# A nanobody at the loops of methionine–tRNA ligase

A methionine in a loop, next to a leucine, is the most distinctive residue of this site on methionine–tRNA ligase. Its side chain is long, flexible and nonpolar, and it shares the site with lysines, glycines and a few acidic residues.

Target sequence: MERINYEDFKKVNLKIATIRSAINIDKSKNLIKLQIDLGTEERQILAGIKQYYKPEDLVGKQIVVVTNLKPATLMGEKSDGMLLAADIDGEPILLNLDKPVPPGTEVK

Starting nanobody: EVQLVESGGGVVQPGGSLRLSCAASGFTFDDYTMSWVRQAPGKGPEWVSSINDPGDVTYYADSVKGRFTISRDNSKNTLYLQMNSLRPEDTALYYCAREFYLYPGNIDKSSQGTLVTVSS

This is the structural model for those sequences.
Amino acid sequence: MERINYEDFKKVNLKIATIRSAINIDKSKNLIKLQIDLGTEERQILAGIKQYYKPEDLVGKQIVVVTNLKPATLMGEKSDGMLLAADIDGEPILLNLDKPVPPGTEVK
Amino acid sequence: EVQLVESGGGVVQPGGSLRLSCAASGFTFDDYTMSWVRQAPGKGPEWVSSINDPGDVTYYADSVKGRFTISRDNSKNTLYLQMNSLRPEDTALYYCAREFYLYPGNIDKSSQGTLVTVSS
């Protein structure tokens, strides 16, 4: 197992976001378009979790987001961040907080 | 272990055709958008084509549109690229890649590549 320095870990910006809307992307069985609240800003991200999570169950949920990845565009939609999940053979299990926090709260 | 193994490369004359295959194992293939990427000698990687997880939506770079056809057979865990009307500028190392489902538009695994050479 390769070890990293703490300075390498510090390069990754992690924040809690609140999902404000979730909309299926018609031409994908796997992608959901999320509008997320990071406190001082809102962003759109895409995530391939549709087969495991219904959009209505996602609204209001708090998620862990990597906020300093380069944006991508797919199917004409911008994705500006990446949510984190436990991965069981490609099945995402979203991380949960034991208490709500303000949107934009740092994760360390 | 996730594996992507491509085949079907070789030498072909201009105007010729080749069909590339990419065999996938170690993951649920039909949950992923798949792509072909090429890298010409001395150049950076160039996205060629992508196909969504059920296989009914395809995308192509302008440089290959109308000449290349991406397809997939989810029952065989195989991705294909049919390359027609090949030109010398299509010469490159071609590799297949799967999209990272948590970071769409980005690749989390790719194959090592198969060389396609288009020359007289």

Numbering runs sequentially along each chain and follows no antibody scheme. Each mutant is compared with the template, meaning the best design so far, on which it is built. All structures and outcomes here are computed, and none has been checked by experiment.

## 1. P54->Q + Y101->V

The starting nanobody cannot be placed reliably on the target, so its P54 and Y101 have no known partners. With both substitutions in place, the target is predicted to be engaged less well than by the template. The mutant's position is also uncertain. Losing a rigid proline in CDR2 or an aromatic ring in CDR3 could be responsible.

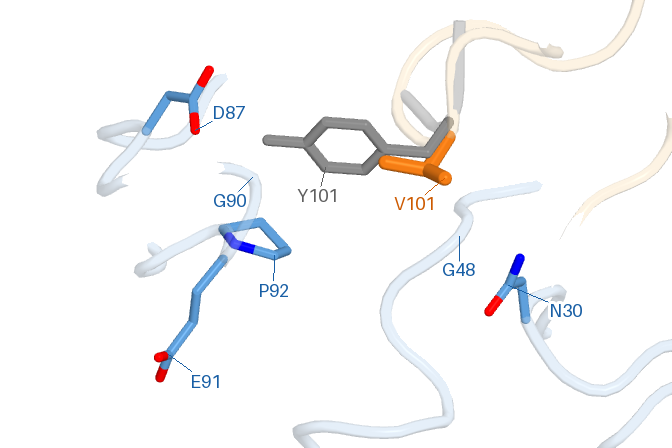
Y101->V near target G48, D87 and P92, with the old side chain gray, the new one orange and target residues blue. Only one of the repeated predictions is pictured each time, with dashes for its possible hydrogen bonds; only those that persist from model to model count as bonds in the text.

## 2. D30->E + Y101->H

Neither D30, in the binder's CDR1, nor Y101 has assignable contacts in the template. These substitutions undermine the modelled interaction, and no dependable binding position emerges. Glutamate keeps the charge on a longer arm, while histidine offers a smaller, more polar ring. Their effects cannot be separated.

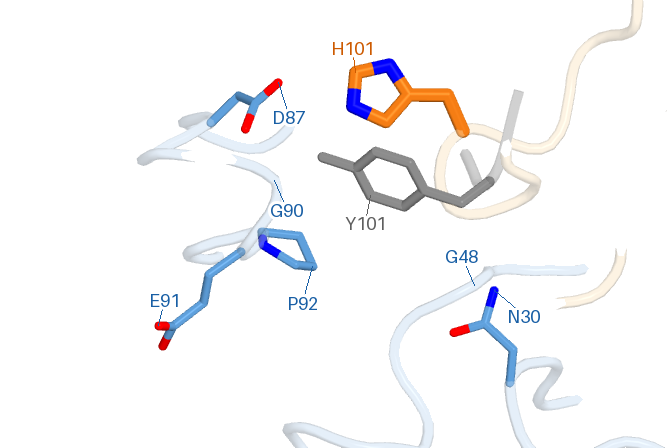
Y101->H, shown with target N30, G48, D87 and P92.

## 3. Y59->N

Binder Y59 lies just past CDR2, and what it touches is unresolved. Predicted binding after Y59->N is on par with that of the template, which is kept. The asparagine has no clear partner either. Since a small amide can stand in for the ring, the tyrosine probably contributes little in this background.

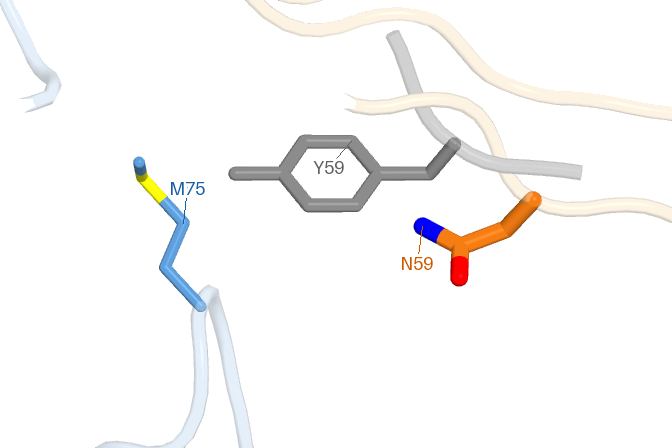
Y59->N beside target M75.

## 4. P104->F

P104 belongs to the binder's CDR3 and has no established contacts. In the P104->F variant, computed recognition of the target is poorer. The mutant is too uncertainly placed for contacts to explain this. Proline may help shape the loop, or the phenyl ring may be too bulky.

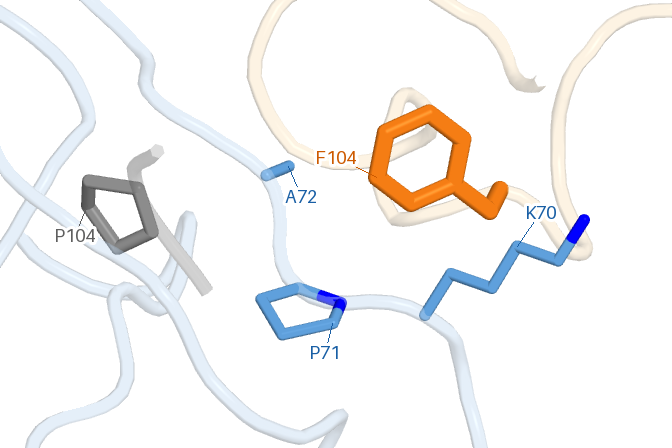
P104->F with target K70, P71 and A72, the old binder laid onto the new pose.

## 5. Y103->V + G105->I

Binder Y103 and G105 flank that proline, and their partners are likewise unknown. With both replaced, the predicted complex seems more loosely bound, and its arrangement remains unclear. Valine and isoleucine branch close to the backbone and may restrict the shapes open to CDR3, though the lost ring could matter too.

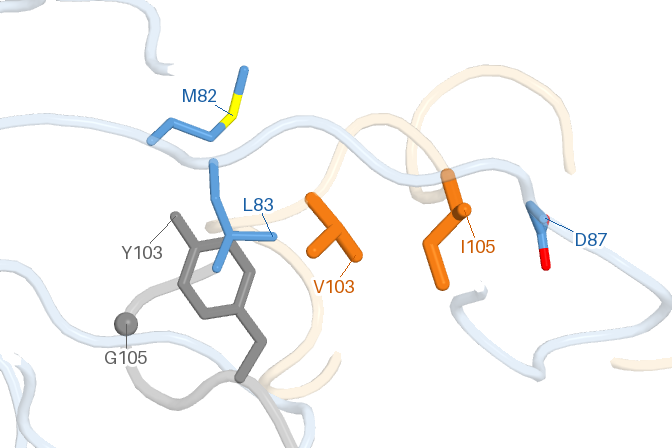
Y103->V + G105->I with target M82, L83 and D87, the old binder superimposed on the new pose.

## 6. Y59->L

Here binder Y59, with no defined contact, becomes an aliphatic residue. With Y59->L in place, the target is expected to be engaged about as well as by the template. The leucine just grazes target L74 and M75. The chemistry matches, but the contact is presumably too light to help, and the substitution is not carried forward.

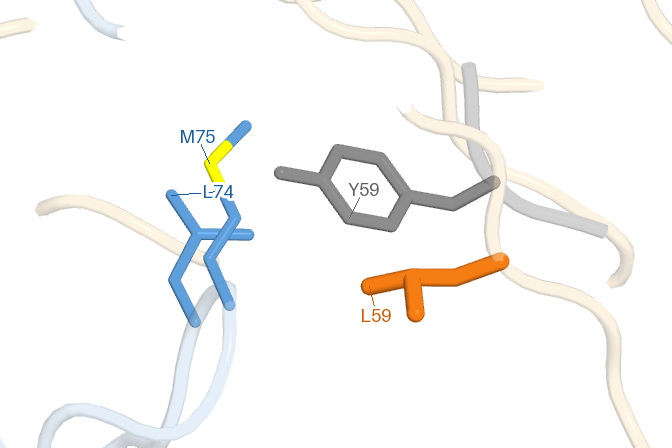
Y59->L next to target L74 and M75.

## 7. E99->Y

Binder E99 stands near the start of CDR3, with no identifiable partner on the target. E99->Y undermines the predicted interaction. A negative charge gives way to a large neutral ring, but without a trustworthy pose we cannot tell whether charge or size is at fault.

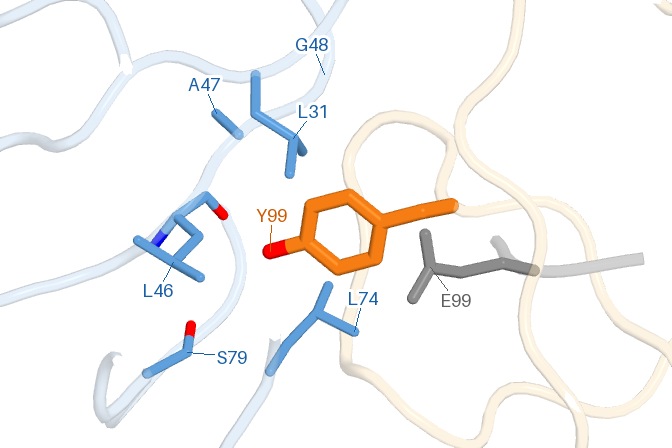
E99->Y, shown with target L31, L46, G48 and L74.

## 8. Y101->R + Y103->H

Both tyrosines of the binder's CDR3 change together, their original contacts undetermined. Modelled binding after these substitutions is worse than that of the template. Neither new side chain can be located with confidence. Every mutant so far that lacks Y101 fares worse, which hints at a role for it, although each carries a second change.

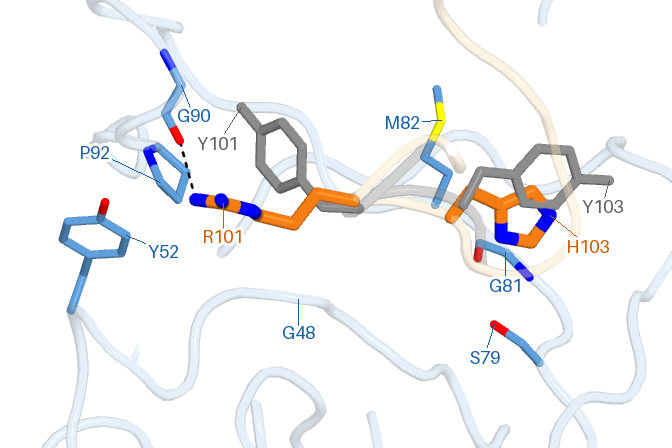
Y101->R + Y103->H, shown with target G48, S79, M82 and P92.

## 9. Y59->R + P104->S

This mutant puts a positive charge and a small hydroxyl at two binder positions with unknown partners. Its predicted recognition of the target is poorer, and it settles into no reliable pose. Position 59 tolerates asparagine and leucine, so suspicion falls on the lost proline, but arginine may carry a cost of its own.

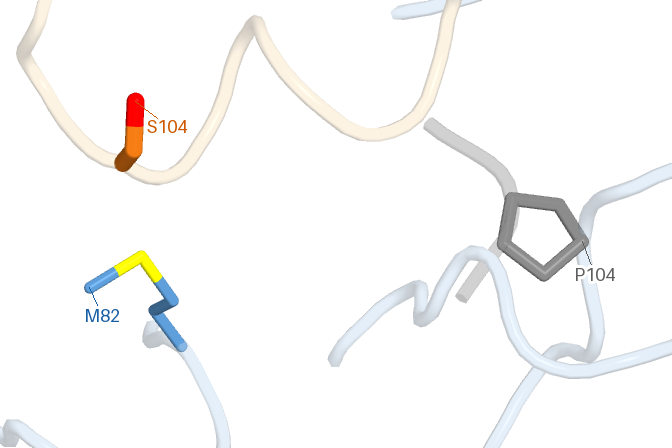
P104->S with target M82, the old binder overlaid on the new pose.

## 10. D31->H + D53->Y

Two binder aspartates, in CDR1 and CDR2, are replaced by rings; neither has a defined contact beforehand. With this pair, the modelled complex seems about as tightly bound, and the template stays. The new contacts are unresolved. A neutral pair can mean two harmless changes or two that cancel.

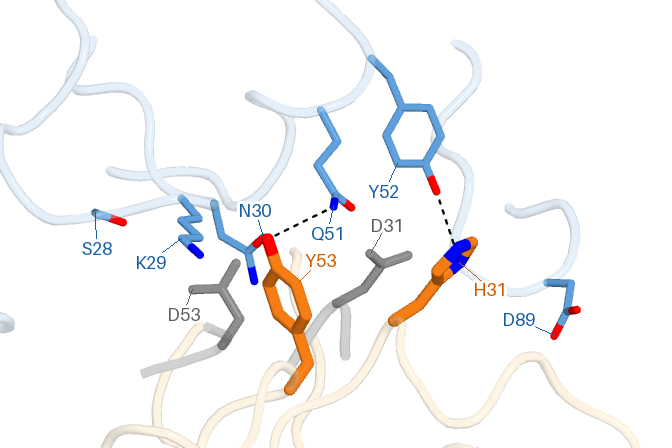
D31->H + D53->Y, shown with target S28, K29, N30 and Q51.

## 11. G105->K

Binder G105 has no side chain and no known backbone contact. With G105->K in place, the target is predicted to be engaged worse than by the template. No dependable contacts account for this. Glycine allows backbone angles that other residues resist, so lysine may distort CDR3, or its bulk and charge may be unwelcome.

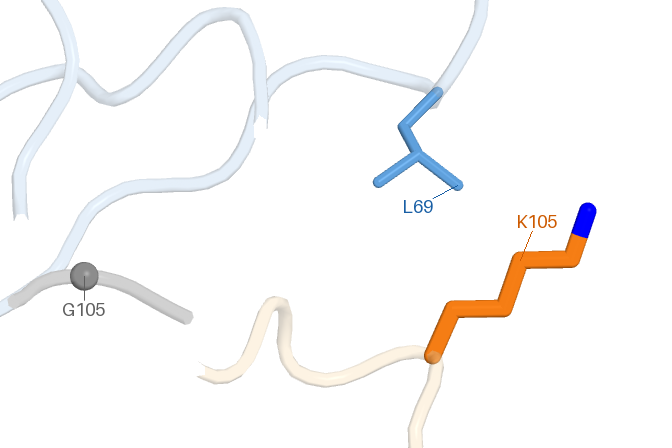
G105->K with target L69, the old binder laid onto the new pose.

## 12. D53->E + G105->R

Binder D53 lengthens and G105 becomes a long basic residue, again with no starting contacts to go on. Together the substitutions weaken the computed interaction, and the pose stays uncertain. The resemblance to G105->K suggests that arginine is the problem, although the glutamate is not tested alone.

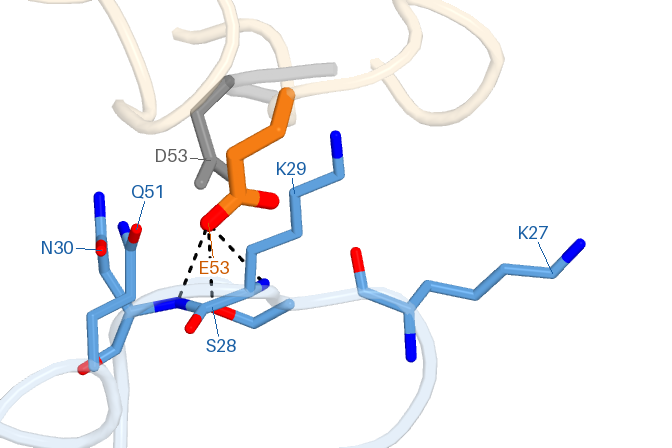
D53->E near target K27, S28, K29 and N30.

## 13. Y103->F

Binder Y103, whose partners are unresolved, loses only its hydroxyl. Predicted binding after Y103->F is better than that of the template, and this mutant becomes the new template.

F103 rests against target L69, A72, S79, G81 and M82, a largely nonpolar patch. Burying a hydroxyl without a hydrogen-bond partner is costly, so a plain phenyl ring probably suits this surface better. Valine lacks the ring and histidine is more polar, which fits this reading, though both come only in double mutants.

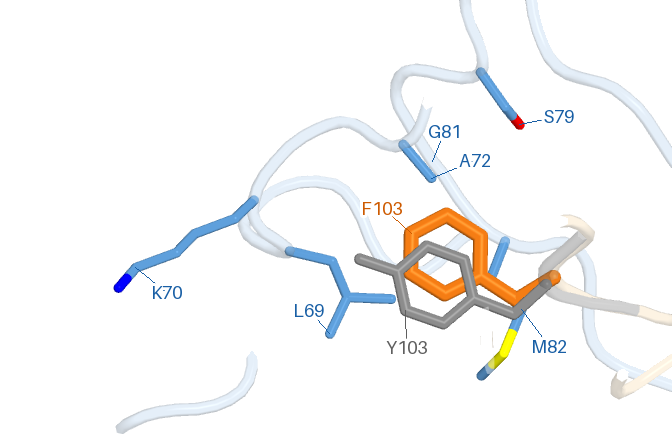
Y103->F among target L69, A72, S79, G81 and M82.

## 14. T33->F

Binder T33, at the end of CDR1, makes no consistent contact with the target. In the T33->F variant, predicted recognition is far better, and F33 joins F103 in the template.

The new ring lies against target L31, L74 and M75, apparently reaching a hydrophobic cluster that threonine is too short to cover. Contacts shift elsewhere too. Binder D53 gains hydrogen bonds to target S28 and the N30 backbone, and binder Y59 gains one to the M75 backbone. The binder gives up hydrogen bonds from its D30 backbone to target K29 and from its D31 to target Q51, while its P104 leaves target L46. The gain may therefore reflect a reseating of the binder as well as burial of the ring.

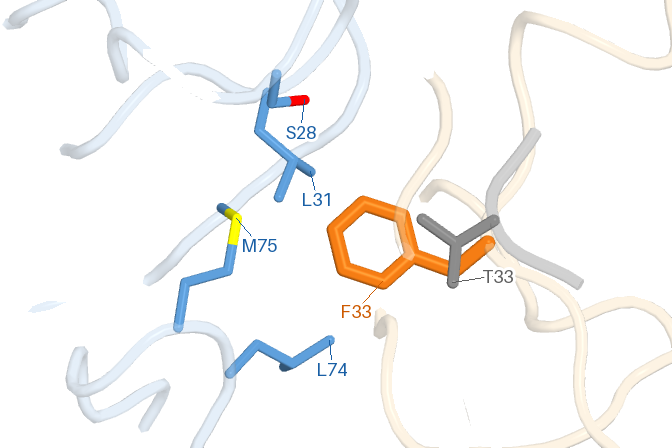
T33->F, shown with target S28, L31, L74 and M75.

## 15. P54->L + F100->W

In the template, binder P54 leans on target K27, and binder F100 on target M82. With both substitutions, the modelled complex seems more tightly bound, and the pair is carried forward.

L54 touches target S28 as well as K27, while W100 lies against target D87 instead of M82. Binder D31 regains its hydrogen bond to target Q51. Leucine may follow the target loop more closely, and the broad indole may offer more surface, but neither substitution can be credited alone.

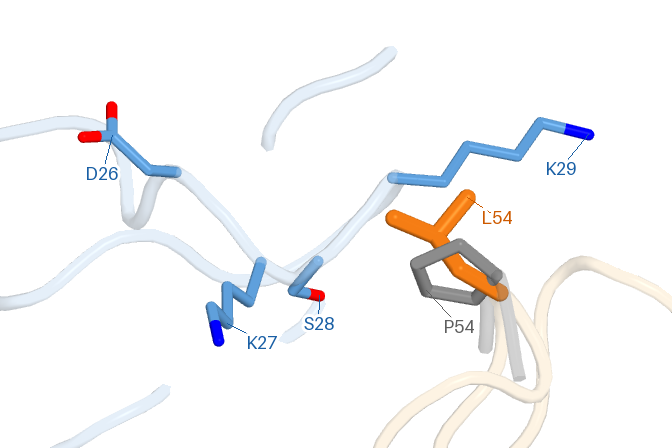
P54->L beside target D26, K27, S28 and K29.

## 16. Y101->K + G105->Y

Binder Y101 now forms a main-chain hydrogen bond with the backbone of target G48, nestles against G48, D87, G90 and P92, and hydrogen-bonds to D87. Binder G105 only brushes target L74. With both substitutions in place, the target is predicted to be engaged far worse than by the template, which is retained.

The nanobody can no longer be placed reliably. Lysine could in principle pair with target D87, but it probably cannot replace the flat ring. Tyrosine at binder position 105 may also crowd or strain the loop, as every mutant that replaces this glycine fares worse.

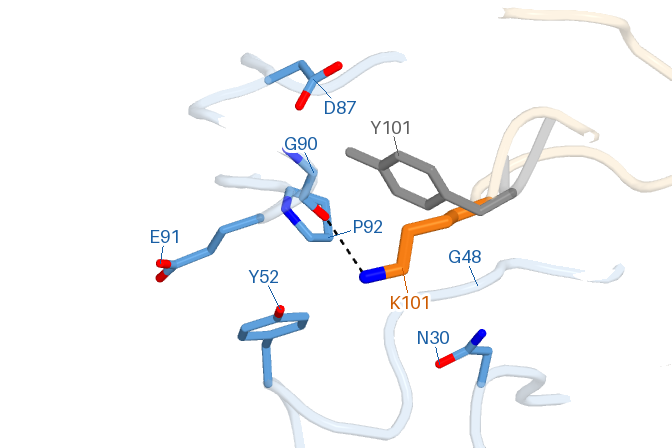
Y101->K, shown with target G48, D87, G90 and P92.

## What this target wants from a binder

The best design carries T33->F + P54->L + F100->W + Y103->F. It ranks far above the start, and its interface is predicted with confidence.

Final nanobody: EVQLVESGGGVVQPGGSLRLSCAASGFTFDDYFMSWVRQAPGKGPEWVSSINDLGDVTYYADSVKGRFTISRDNSKNTLYLQMNSLRPEDTALYYCAREWYLFPGNIDKSSQGTLVTVSS

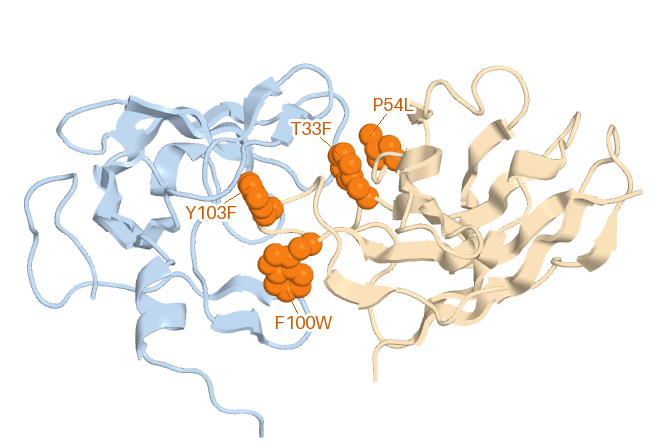
The whole final complex, with the target pale blue, the binder pale orange and side chains that differ from the start as orange spheres.

The predictions favor nonpolar aromatic rings at two binder positions, each supported by a single substitution: F33 against target L31, L74 and M75, and F103 against target L69, S79, G81 and M82. The binder extends this cover with L102 on target M82 and L83, and P104 on target L31 and L74. Its Y101 combines ring packing with hydrogen bonds to target G48 and D87, while its L54 and W100 are favored as a pair.

The target loop from K27 to N30 is met mainly by acidic and polar groups. Binder D30 and D31 form salt bridges with target K29, and binder N52 and D53 hydrogen-bond to the loop's backbone. Binder V57 and Y59 add contact with target M75. These roles rest on the final model rather than on isolated gains.

The predictions argue against tyrosine at binder position 99, phenylalanine at 104 and large side chains at 105. They also favor keeping Y101, although that evidence comes from its contacts and from double mutants. The preferred binder covers the target's leucines and methionines with nonpolar rings, meets its lysine-bearing loop with acids, and keeps the proline and glycine of CDR3.